Mutating an antibody Fv against Thermosipho ZapA

The target is cell division protein ZapA from Thermosipho: MIKKRFNINGRNYIVESDSDEKILDYIEKRIKELNEKYEELSSTDERFLVMLCELIEREYYLTEKINEILKRLNDLEERSLEDRSI

The starting Fv, with VH and VL each numbered sequentially: VH: EVQLLESGGGLEQPGGSLRLSCVVSGFDFSLSSMNWVRQAPGKGLEWVAIIGPTISYTYHADSVKGRFTISRDDSKNTLFLQMNNLRAEDTAVYYCTTGRFGPGYDHFEFWGQGTLVTVSS VL: DIVMTQSPLSLPVSPGEPASISCRSTQSLEKVDGNKLDWYLQKPGQSPQLLIYLASNRASGVPDRFSGSGSGTYFTLKISRVEAEDFGVYYCVQHKLLRHTFGQGTKLEIK

All structures and binding outcomes here are computed predictions, and none comes from an assay.

The first mutant is VH Y59L, in CDR-H2, where the tyrosine lies against target E40 and hydrogen-bonds to it. In this mutant, predicted binding is stronger than in the starting Fv. Leucine keeps the packing without the hydrogen bond, while VH Y57 gains contact with target L41 and VL L98 with target K37. The hydrogen bond seems dispensable, and this becomes the reference.

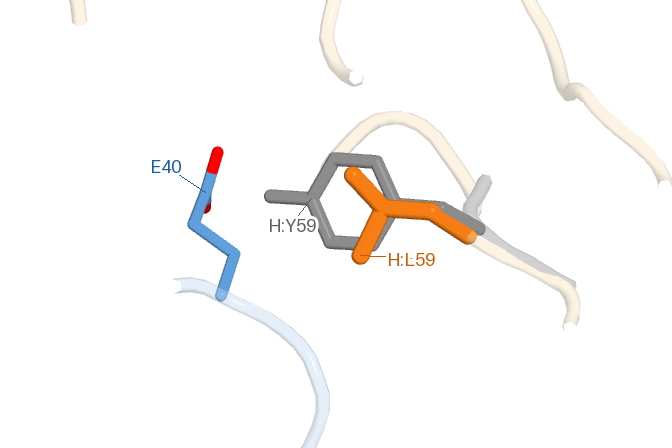
VH Y59L beside target E40, with the old side chain gray, the new one orange and the target blue. Throughout, dashed lines are the polar contacts of just the one model drawn; the text counts only contacts that most of the models share.

VH L59F replaces that leucine, which rests on target E40. After this mutation, predicted affinity is far lower. No reliable bound arrangement emerges, so there are no contacts to explain the drop.

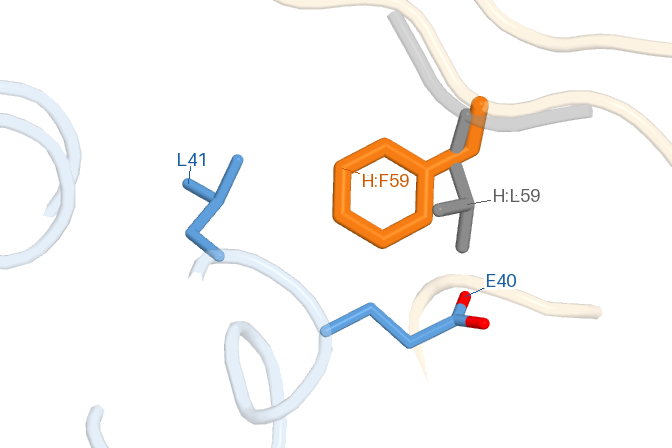
VH L59F with target E40 and L41.

Next is VH G52R/L59F with VL L97K/L98I. VH G52 has no stable contact and VH L59 touches target E40. In CDR-L3, VL L97 meets target E36, and VL L98 meets target K37, Y38 and L41. All told, this mutant is predicted to bind more strongly, and it becomes the reference.

VH R52 now hydrogen-bonds to target Y38, lies against Y38 and V50, and forms a salt bridge with E57. VH F59 covers target Y38, E40 and L41, VL K97 pairs with target E39, and VL I98 keeps only packing against target K37. The new positive charges plausibly suit this acidic surface, though no mutation can be credited individually. The same phenylalanine fared badly alone, so its effect apparently depends on its neighbours.

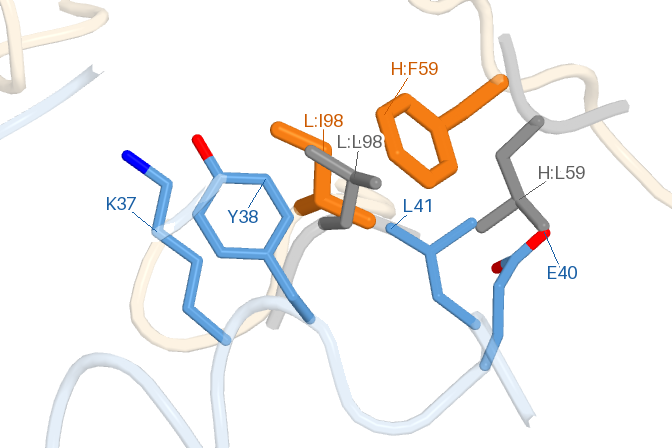
VL L98I and VH L59F with target K37, Y38, E40 and L41.

In VH L31I/I55F/F59Y/G102S, the outgoing residues touch, respectively, target Y60 and Y61, C53, the Y38/E40/L41 patch, and (faintly) R58 and Y61. The prediction classes this mutant as strongly affinity-reducing. VH F55 adds target L49, but VH I31 has no stable contact, VH Y59 loses target E40, and VH S102 only grazes target Y61. Lost packing in CDR-H1 may contribute.

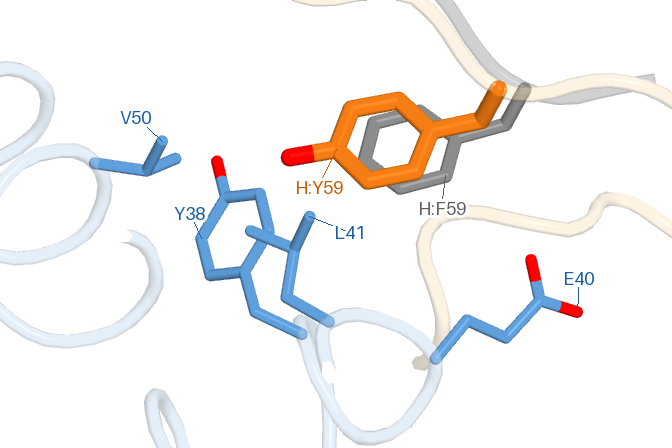
VH F59Y with target Y38, E40, L41 and V50.

VH L31D/F59L/F101G/Y105R changes VH L31 and F59 again, plus two CDR-H3 residues that meet target R58, VH F101 by its backbone and VH Y105 by packing. Here, modelled binding is far weaker than in the reference. VH D31 disengages, VH L59 keeps only target E40, and VH G101 preserves the backbone bond. VH R105 puts a positive charge beside target R58, probably adding repulsion to the lost packing.

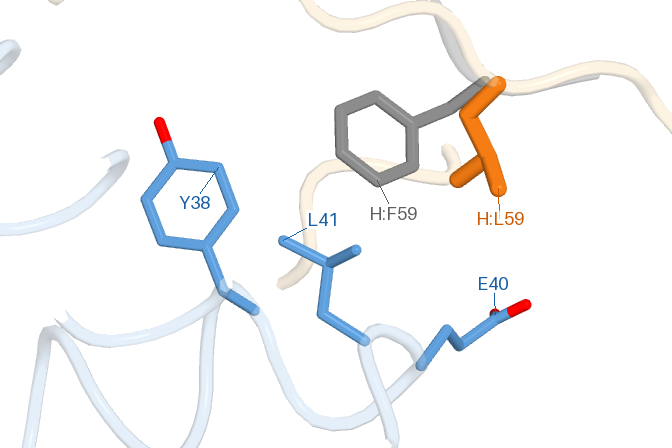
VH F59L with target Y38, E40 and L41.

VH R52Y/P103G replaces the arginine spanning target Y38, V50 and E57, and the proline lying against target E57, R58 and Y61. After these mutations, computed affinity is lower. The tyrosine touches only target Y38, and the glycine retains just a backbone hydrogen bond to target R58. Either the missing salt bridge or the reduced packing could be responsible.

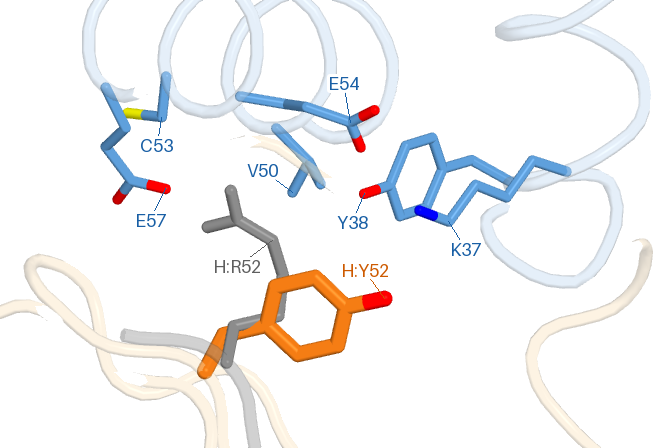
VH R52Y with target residues including Y38, V50 and E57.

VH L31H/F59L alters the leucine on target Y60 and Y61 and the phenylalanine on target Y38, E40 and L41. Overall, the mutant is expected to bind far more weakly. Histidine finds no steady partner, and VH L59 again reaches only target E40. Both sites lose contact with target tyrosines, a likely cost.

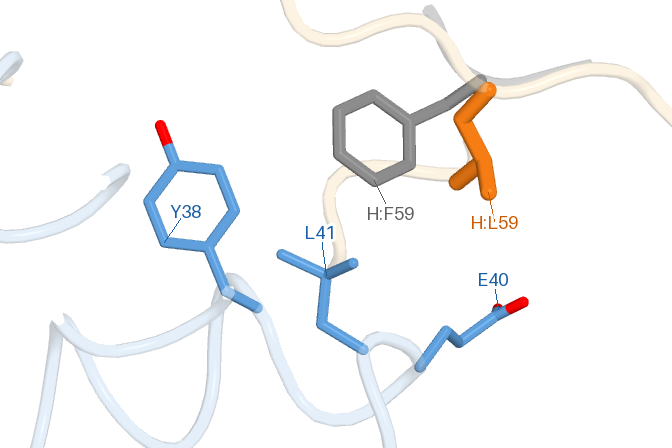
VH F59L beside target Y38, E40 and L41.

VH R52M/G104A changes the arginine paired with target E57 and a glycine that skims target K37 and E54. Its predicted class is strongly affinity-reducing. Methionine keeps only packing against target Y38, and alanine has no lasting contact. A long, uncharged side chain seems a poor substitute for arginine, although the alanine could also disturb CDR-H3.

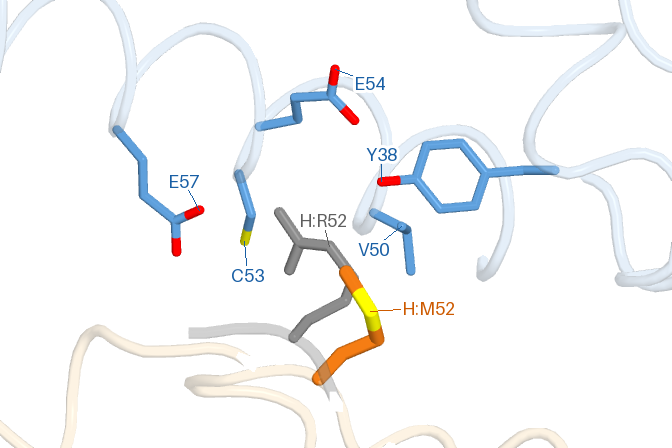
VH R52M with target Y38, V50, C53, E54 and E57.

VL I98V shortens a side chain resting on target K37. In this mutant, predicted binding is about as strong as in the reference, which stays unchanged. Valine only brushes target K37, suggesting that this packing contributes little.

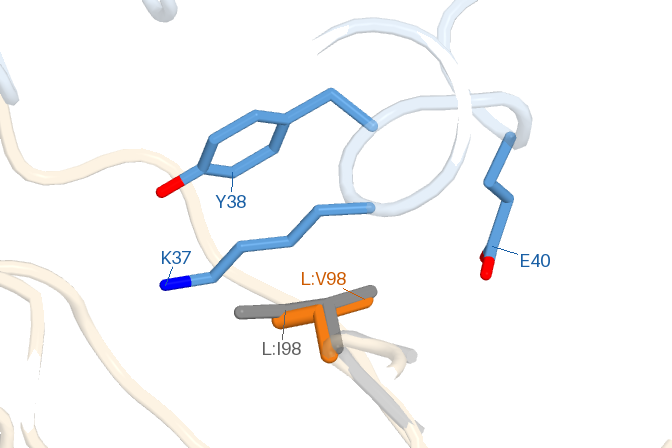
VL I98V with target K37, Y38 and E40.

VH R52G with VL K31R removes the arginine on target Y38, V50 and E57, and swaps a CDR-L1 lysine that touches target E33 and pairs with E36. After these changes, expected affinity is lower. VL R31 reproduces the lysine's contacts, while VH G52 makes no steady ones. That points to VH R52G as the likelier cause, even though VH Y57 picks up target Y38.

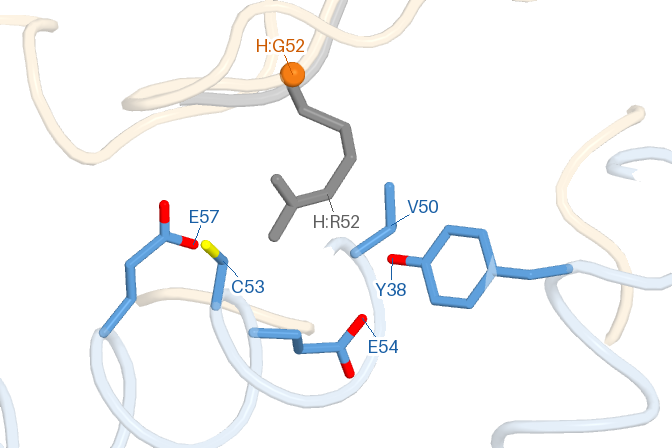
VH R52G with target Y38, V50, C53, E54 and E57.

In VH L31D/Y57W/F59V/F101I, the old residues contact, in order, target Y60 and Y61; L41, E46 and V50; Y38, E40 and L41; and R58. Taken together, the mutations give far weaker predicted binding. VH D31 loses its contacts, VH W57 sits on target Y38 and L41, VH V59 hardly reaches target E40, and the VH I101 backbone bonds to target Y61 instead. The bigger tryptophan apparently cannot make up for packing lost elsewhere.

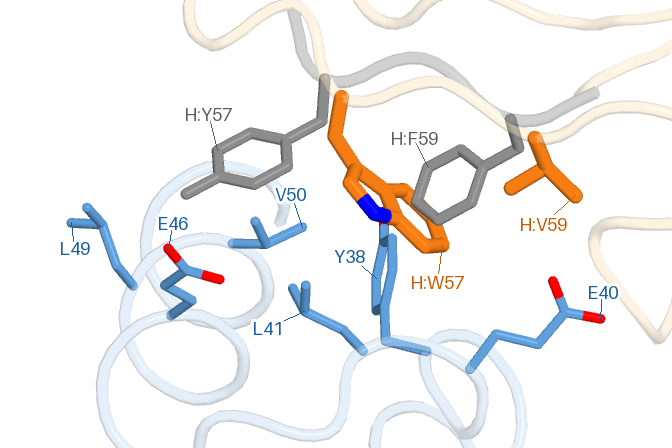
VH Y57W/F59V with target Y38, E40, L41, E46, L49 and V50.

VH G102I with VL K31S replaces a glycine that grazes target R58 and Y61, and the lysine on target E33 and E36. This mutant is computed to be affinity-enhancing and becomes the reference. VH I102 packs against target R58 and Y61, while VL S31 gives up the salt bridge to target E36. Elsewhere, VL D33 pairs with target R30 and the VH G104 backbone bonds to target K37, though some other CDR-H3 contacts go. Isoleucine plausibly fills space that glycine left empty, but the serine may also contribute.

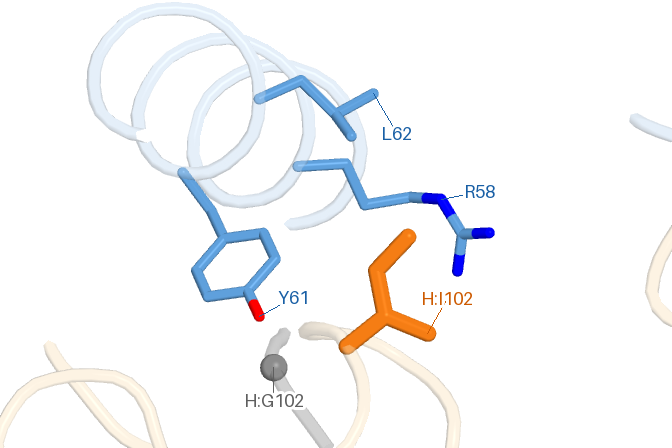
VH G102I with target R58, Y61 and L62.

VH R52F changes only the arginine that engages target Y38, V50 and E57. In this mutant, modelled binding is far weaker than in the reference. Phenylalanine touches target Y38 but loses the hydrogen bond, the salt bridge and target V50, and VH L31 loses its packing too. This isolates the arginine's importance, which probably comes from combining reach, charge and hydrogen bonding.

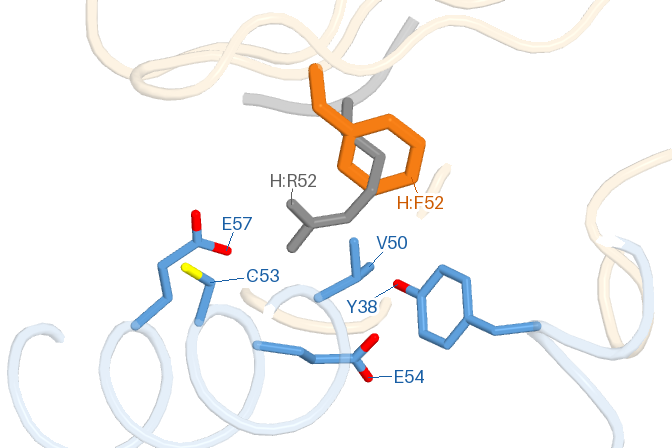
VH R52F with target Y38, V50, C53, E54 and E57.

Next comes VH P103A/D106Y with VL S31D/V32T. VH P103 lies on target E57, R58 and Y61, and VH D106 pairs with target K37. VL S31 skims target K29 and E33, while VL V32 touches target Y26, K29, R30 and E33. After these mutations, predicted affinity is lower. VH A103 loses contact, and VH Y106 trades the salt bridge for target E57 and Y61. VL T32 adds a hydrogen bond to target E33 but loses K29, and VL D31 brings a negative charge near that same glutamate. Repulsion and lost proline packing may outweigh the gains.

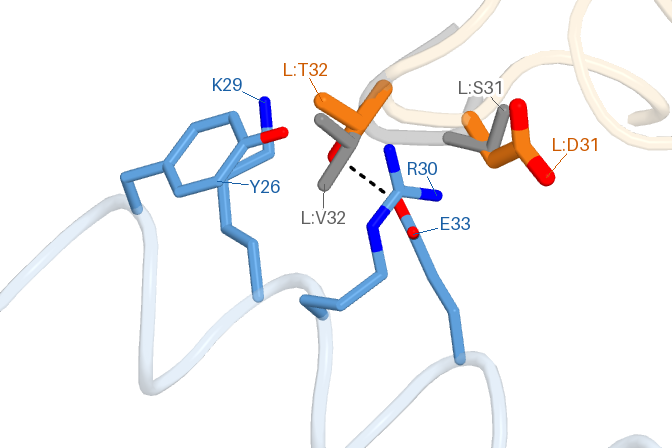
VL S31D/V32T with target Y26, K29, R30 and E33.

VH T54A/P103G with VL S31W/K97H changes the same proline and serine, a threonine hydrogen-bonded to target E57, and the lysine paired with target E39. The prediction is strongly affinity-reducing. VL W31 packs against and hydrogen-bonds to target E33, but VH A54 loses its hydrogen bond, VH G103 disengages, and VL H97 has a hydrogen bond in place of the salt bridge. VH R52 also loses some contacts, so the damage is probably shared.

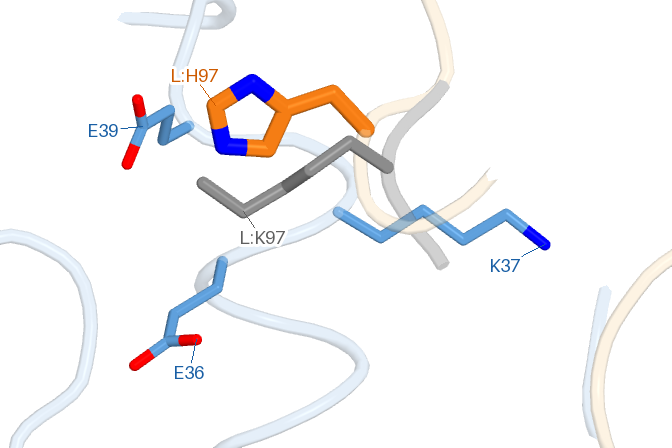
VL K97H with target E36, K37 and E39.

The best design overall carries VH G52R/Y59F/G102I and VL K31S/L97K/L98I: VH: EVQLLESGGGLEQPGGSLRLSCVVSGFDFSLSSMNWVRQAPGKGLEWVAIIRPTISYTFHADSVKGRFTISRDDSKNTLFLQMNNLRAEDTAVYYCTTGRFIPGYDHFEFWGQGTLVTVSS VL: DIVMTQSPLSLPVSPGEPASISCRSTQSLESVDGNKLDWYLQKPGQSPQLLIYLASNRASGVPDRFSGSGSGTYFTLKISRVEAEDFGVYYCVQHKKIRHTFGQGTKLEIK

It is predicted to bind far more strongly than the starting Fv, with moderate confidence in the modelled interface.

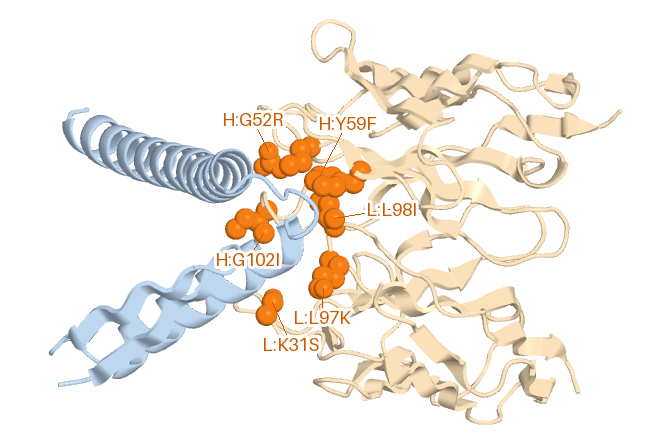
The final complex, with the target pale blue, the binder pale orange and side chains that differ from the start as orange spheres.

For this target, the predictions most clearly favor arginine at VH 52, reaching target Y38, V50 and E57. Every mutant that replaces it has lower predicted affinity. They also favor hydrophobic packing around target R58, Y60 and Y61, from VH L31, I102 and P103, and on target Y38 and L41, from VH F59. That evidence comes from combined mutations, and the phenylalanine is favored only alongside the changes it arrived with.

Around this core, the favored design matches charges: VL K97 with target E39, VL R99 with target E40, and VH D106 with target K37. VL 98 accepts either isoleucine or valine. The predictions argue against shrinking VH F59 or P103 in this design, swapping VH L31 for polar or beta-branched residues, and adding like charges beside target R58 or E33.